Target, a bacterial DUF1415 domain-containing protein: MHASPPPEHALAATRAWVERVVIGLDLCPFAAAPARQGRIRYRVSAATTPADLLADLREELALLVDADPAEIGTTLLIAPYTLADFLAYNDFLDEVDATLAELDLDGIVQVASFHPDYTFADAEPDDPADYSNRSPHPMLHLLREDEISRAVDAHPDINGVPTRNVARLRARGLDALRALLAECRAVTEPGR

Starting design, a 63-residue minibinder: MEEKRYDVRVVFHLSGEELFFYLTEEEFRELKRKIRNYFVSIYFYDPKKGKYEFYTTTVPAFL

Modelled complex:
Amino acid sequence: MHASPPPEHALAATRAWVERVVIGLDLCPFAAAPARQGRIRYRVSAATTPADLLADLREELALLVDADPAEIGTTLLIAPYTLADFLAYNDFLDEVDATLAELDLDGIVQVASFHPDYTFADAEPDDPADYSNRSPHPMLHLLREDEISRAVDAHPDINGVPTRNVARLRARGLDALRALLAECRAVTEPGR
Amino acid sequence: MEEKRYDVRVVFHLSGEELFFYLTEEEFRELKRKIRNYFVSIYFYDPKKGKYEFYTTTVPAFL
Repeated sequence: MHASPPPEHALAATRAWVERVVIGLDLCPFAAAPARQGRIRYRVSAATTPADLLADLREELALLVDADPAEIGTTLLIAPYTLADFLAYNDFLDEVDATLAELDLDGIVQVASFHPDYTFADAEPDDPADYSNRSPHPMLHLLREDEISRAVDAHPDINGVPTRNVARLRARGLDALRALLAECRAVTEPGR
Repeated sequence: MEEKRYDVRVVFHLSGEELFFYLTEEEFRELKRKIRNYFVSIYFYDPKKGKYEFYTTTVPAFL
């Protein structure tokens, strides 16, 4: 049995990833404001099974829907203790979609997917573009659709973000990206 | 019984392809499921503006 990180290490790794990869490589031009404003909620799930993670997801969806956007703009639900296999994680996303539909949240909340071994179906093998969605731990990113709309209205260059991200990731290359992600995973001191 | 339909543009950023669909809400949900692991952006046509407006992307453009 491999040793599992303490929850505080999983949290610290994910915060480092947001700072150094998402913001640091400018993959999300809208991330700096909610991060600076303290509006990103980080939840480390204790779930050791997909069913227990789905229960945590329901809890976090309810919380996000009821919360003031000025307090919680978005949620990162971090799952260090289950779904380590990417194919199992990807299959689990059917359960996520079904849960959103069951709760009548289609069009209100969407869930973006992140995983240490994330692989885009349309990417060639070893394409650095996969690092767009590679996180230190399996993770579900809960987004308010009205926050997306507001970000788009405020930043008319959204159409170019994916293409620029691909170019940035390919220019940096696999070795550098792998090392950067490994550095994030090694962080044990939470950001202050 | 009126079914709302979505005029949808999907951009595949790795290939450069664009596909267009005219879908019910259920069909759009199915489309999203099929492409969720593709490097894509999704747009809806806004007839008031006469153009496709960005809806979402599978790429982390947001936090």

The site on the target combines a hydrophobic patch around Phe30 and Ile148, a loop from Tyr118 to Ala123, a helix bearing Pro162 and Val166, and acidic residues including Asp94 and Asp97. All structures and binding effects here are computed predictions, not measurements. Mutations are always in the binder, and each mutant is compared with the working design, the best so far.

Problem: How does Arg29Val + Ala61Pro compare with the starting design?

Solution: Predicted binding is about the same. Helix residue 29 gives up its salt bridge to target Asp106, while loop residue 61 only grazes the target as either alanine or proline. The salt bridge may be dispensable, though the paired mutations could mask each other.

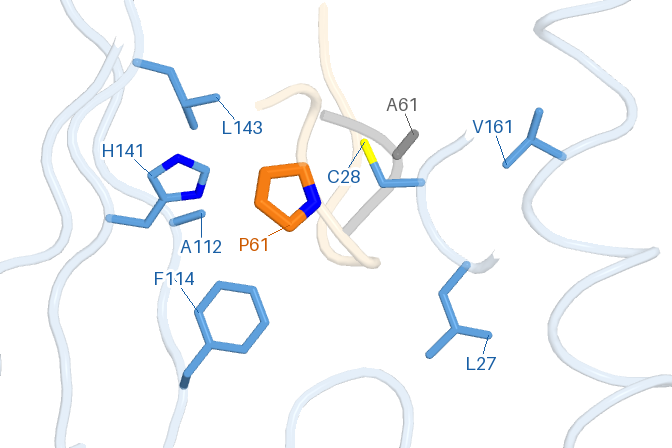
Ala61Pro near target Cys28, Ala112 and Leu143, with the old side chain gray, the new one orange and target residues blue. Only one of the repeated predictions is pictured each time, with dashes for its possible hydrogen bonds; only those that persist from model to model count as bonds in the text.

Problem: What does Phe54Tyr do on the binder's last strand?

Solution: This mutant is predicted to bind worse. The ring keeps target Val152 and adds Ile148, but binder Phe62 loses target Phe30 and Ile158. A hydroxyl may suit these nonpolar surroundings poorly and unsettle the binder's tail.

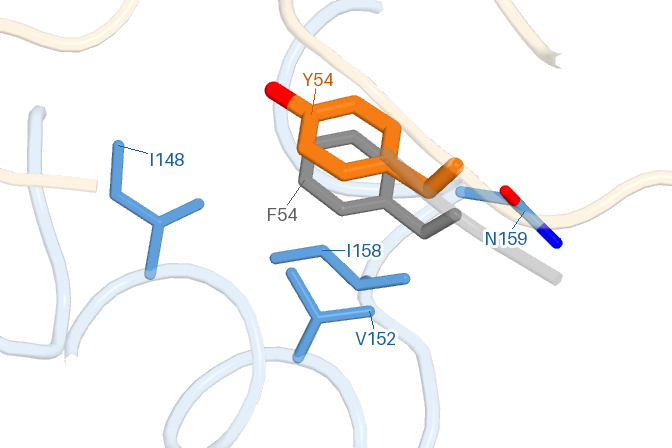
Phe54Tyr with target Ile148, Val152 and Ile158.

Problem: What follows from the loop mutation Tyr38Lys?

Solution: The prediction is far worse binding. Tyrosine lies against target Ala121 and Asp122, whereas lysine touches only Asp122 and forms no salt bridge. A broad ring probably covers this loop better than a flexible, charged chain.

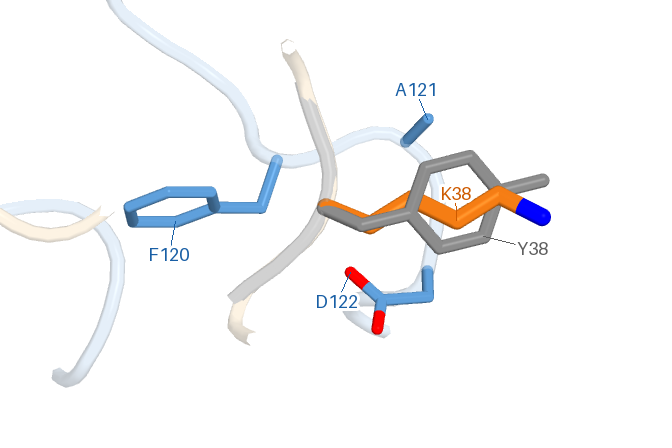
Tyr38Lys beside target Phe120, Ala121 and Asp122.

Problem: How does Phe39Tyr + Tyr55Lys fare?

Solution: Little changes in predicted binding. Loop residue 39 stays among target Phe120, Ala129, Pro162 and Val166, losing Ser132 but adding a hydrogen bond to the Pro162 backbone. Strand residue 55 skims the target before and after. Either both mutations matter little or their effects cancel.

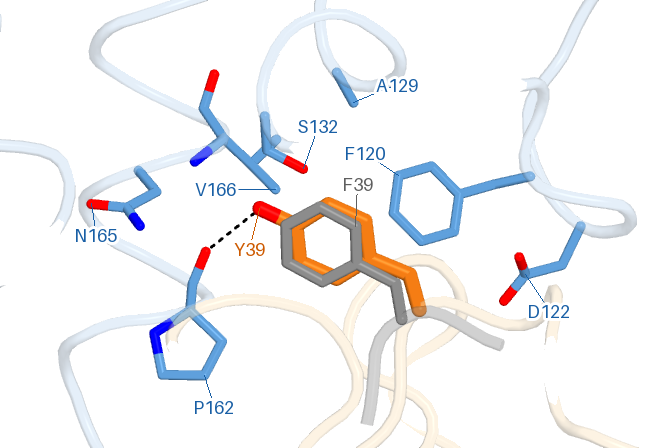
Phe39Tyr among target Phe120, Ala129, Pro162 and Val166.

Problem: What is the effect of Phe62Tyr in the tail?

Solution: It is predicted to bind about as well as the working design. The ring keeps target Ile148 and trades Phe30 and Ile158 for Leu143. The tail seems able to shift and find comparable hydrophobic contact.

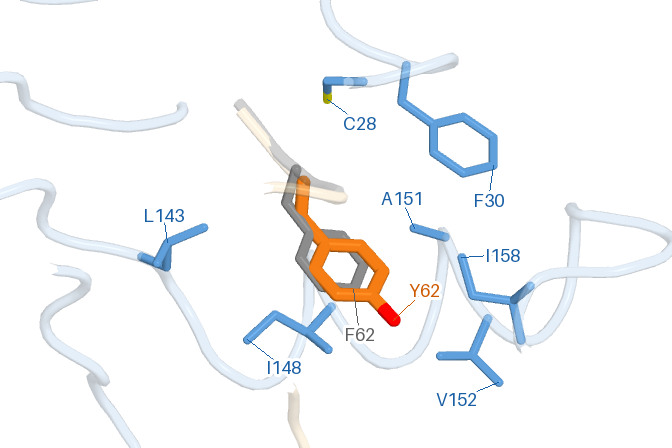
Phe62Tyr with target Phe30, Leu143, Ile148 and Ile158.

Problem: What happens with Thr56Asn, on the last strand?

Solution: Binding is predicted to be worse. Threonine hydrogen-bonds to target Gln110, which asparagine merely brushes, and binder Leu63 slips off target Val18 and Val22. Threonine's branched shape favors strands and may position its hydroxyl well.

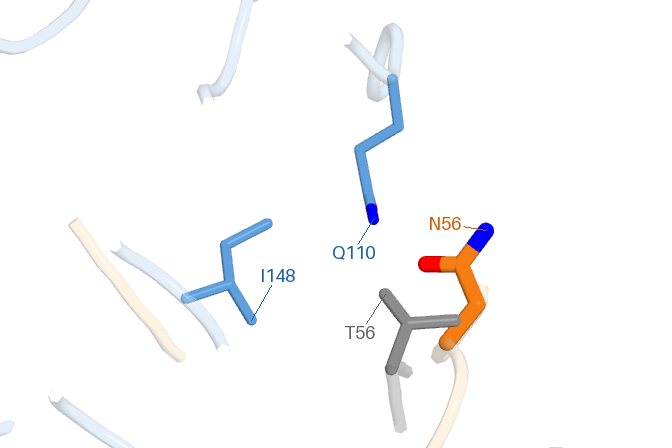
Thr56Asn near target Gln110 and Ile148.

Problem: How does His13Tyr + Phe39Tyr compare?

Solution: This pair is predicted to bind better and becomes the working design. Loop residue 13 rests on target Pro162 before and after. Tyr39 retains most of phenylalanine's contacts and adds hydrogen bonds to the target backbone at Pro162 and Val166. Those bonds may help, as may a larger ring against the proline, but neither mutation can claim the gain alone.

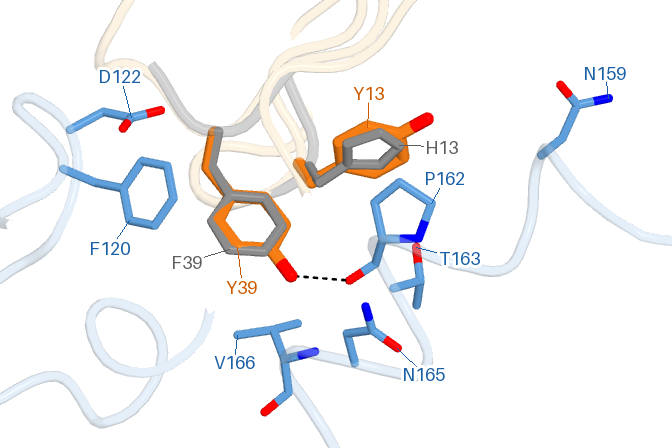
His13Tyr + Phe39Tyr with target Phe120, Pro162 and Val166.

Problem: What comes of Tyr38Ser + Val59Pro?

Solution: The mutant is predicted to bind far worse. Serine hardly reaches target Ala121 and Asp122, which tyrosine covered. In the tail, residue 59 leaves target Pro162 and Asn165 for Phe120. Binder Tyr39 also loses its hydrogen bonds to the target helix, suggesting a wider disturbance.

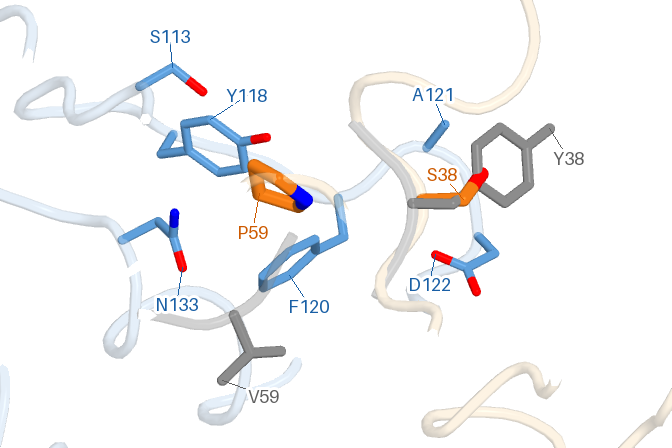
Tyr38Ser + Val59Pro near target Tyr118, Phe120 and Asp122, with the old binder laid onto the new pose.

Problem: And Val59Pro alone?

Solution: It is predicted to bind worse, though less severely. Proline again leaves target Pro162 and Asn165, settling by Tyr118 and Phe120, and binder Tyr39 loses its backbone hydrogen bond to target Asp122. The rigid proline probably redirects the tail. The comparison suggests that Tyr38Ser added to the previous loss.

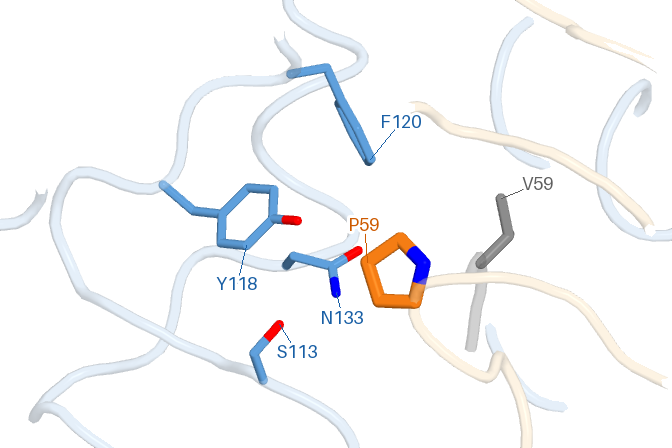
Val59Pro near target Tyr118 and Phe120, with the old binder laid onto the new pose.

Problem: What does Tyr39Met change?

Solution: Predicted binding gets worse. Methionine keeps target Phe120, Ala129 and Val166 and the backbone bond to Asp122, but loses Pro162 and the hydrogen bonds to the helix. Hydrophobicity alone apparently cannot replace a ring tipped with a hydroxyl.

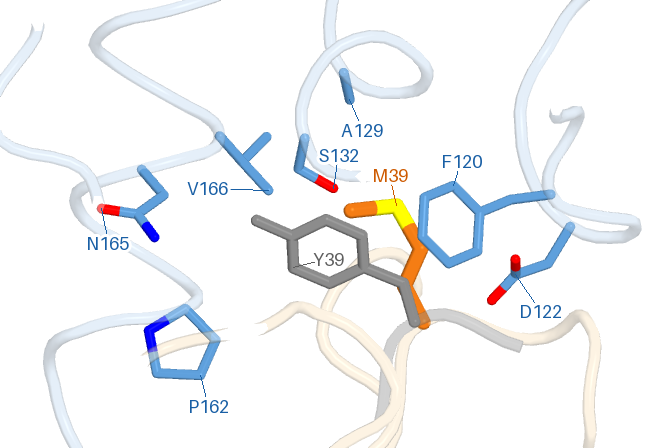
Tyr39Met among target Phe120, Ala129, Pro162 and Val166.

Problem: How does the tail respond to Ala61Leu?

Solution: The mutant is predicted to bind better and is carried forward as the working design. Alanine touched target Val161, while leucine reaches Phe30 and Ile148, probably burying more hydrophobic surface. Binder Phe54, Tyr55 and Thr56 also gain contact with target Ile148, Glu145 and Gln110, respectively.

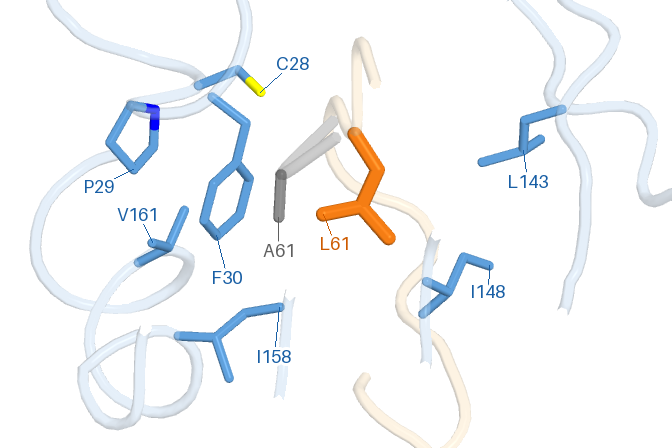
Ala61Leu with target Phe30, Ile148 and Val161.

Problem: What results from Leu14Arg + Arg33His?

Solution: Worse binding is predicted. Loop residue 14 keeps target Asp122 and Ala123 and gains salt bridges to Asp127 and Asp130, but approaches the like-charged Arg170. Helix residue 33 swaps a salt bridge to target Asp94 for a hydrogen bond to Asp97. Binder Tyr39 loses its bonds to the target helix. These costs seem to outweigh the new bridges, though the blame cannot be divided.

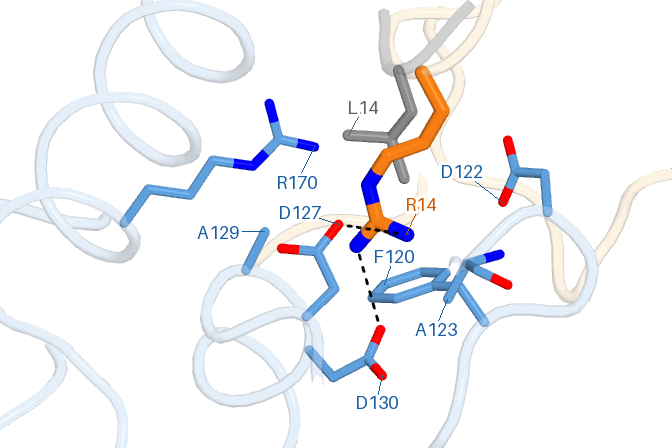
Leu14Arg near target Asp127, Asp130 and Arg170.

Problem: How does Phe12Val + Leu14Phe perform?

Solution: Predicted binding holds roughly steady. Strand residue 12 only grazes target Asp122 in either form. Phe14 extends leucine's reach to target Phe120, Ala129 and Val166, but binder Tyr39 loses Ala129 and its hydrogen bond to Val166. The two rings may compete for the same space.

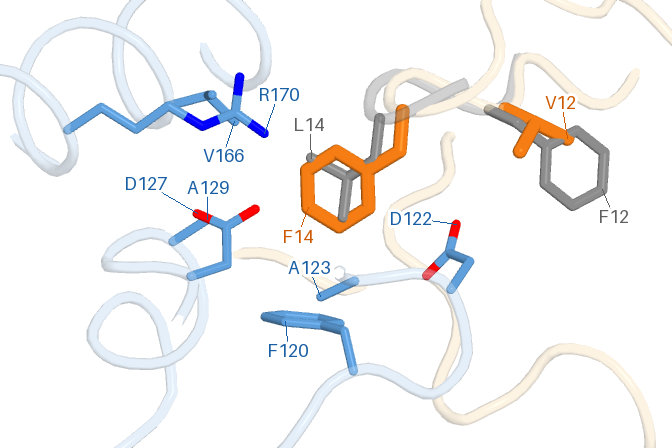
Phe12Val + Leu14Phe with target Phe120, Asp122, Ala129 and Val166.

Problem: What does Leu61Tyr + Phe62Arg do?

Solution: It is predicted to bind far worse. Residue 61 moves from target Phe30 and Ile148 to Ile158, Val161 and Pro162. In the working design, Phe62 now occupies a pocket of target Trp17, Val22, Ala31, Leu76, Phe114 and His141. Arginine abandons it for Ile148 and a hydrogen bond to Gln110. Losing both hydrophobic anchors is a likely cause, although neither mutation is tested alone.

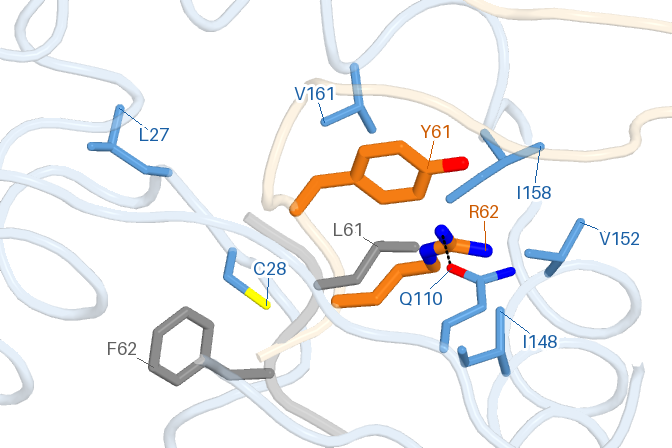
Leu61Tyr + Phe62Arg with target Gln110, Ile148, Ile158 and Val161.

Problem: What is the outcome of Tyr13His + Leu61Ala?

Solution: Restoring these starting residues gives worse predicted binding. Histidine still meets target Pro162, but alanine loses leucine's hold on Phe30 and Ile148. This agrees with the earlier gain from Ala61Leu and leaves the contribution of residue 13 unresolved.

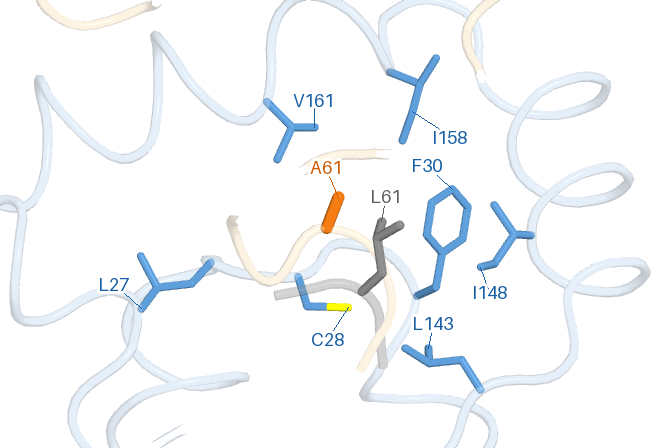
Leu61Ala with target Phe30, Ile148 and Ile158.

The best design carries His13Tyr + Phe39Tyr + Ala61Leu and is predicted to bind far better than the start, with a confidently modelled interface.

Final design: MEEKRYDVRVVFYLSGEELFFYLTEEEFRELKRKIRNYYVSIYFYDPKKGKYEFYTTTVPLFL

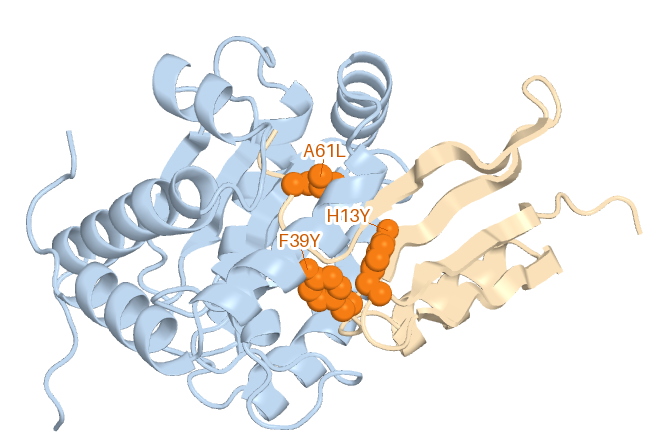
The whole final complex, with the target pale blue, the binder pale orange and the side chains that differ from the start as orange spheres.

For this target, the predictions favor a binder with a hydrophobic tail: leucine at 61 against target Phe30 and Ile148, an aromatic ring at 62, and valine over proline at 59. They also favor tyrosine at 38, covering target Ala121 and Asp122, and tyrosine at 39, combining ring contacts with hydrogen bonds to the target backbone. On the binder's last strand, Phe54 suits the nonpolar surface and Thr56 suits target Gln110. Binder Tyr13 on target Pro162, and Arg33 and Arg36 facing target aspartates, belong to the best model, though their separate contributions are unknown.

The predictions argue against lysine or serine at binder position 38, methionine at 39, tyrosine at 54, asparagine at 56, proline at 59 and, less certainly, arginine at 14 or 62. New contacts appear to offer little when they displace existing anchors.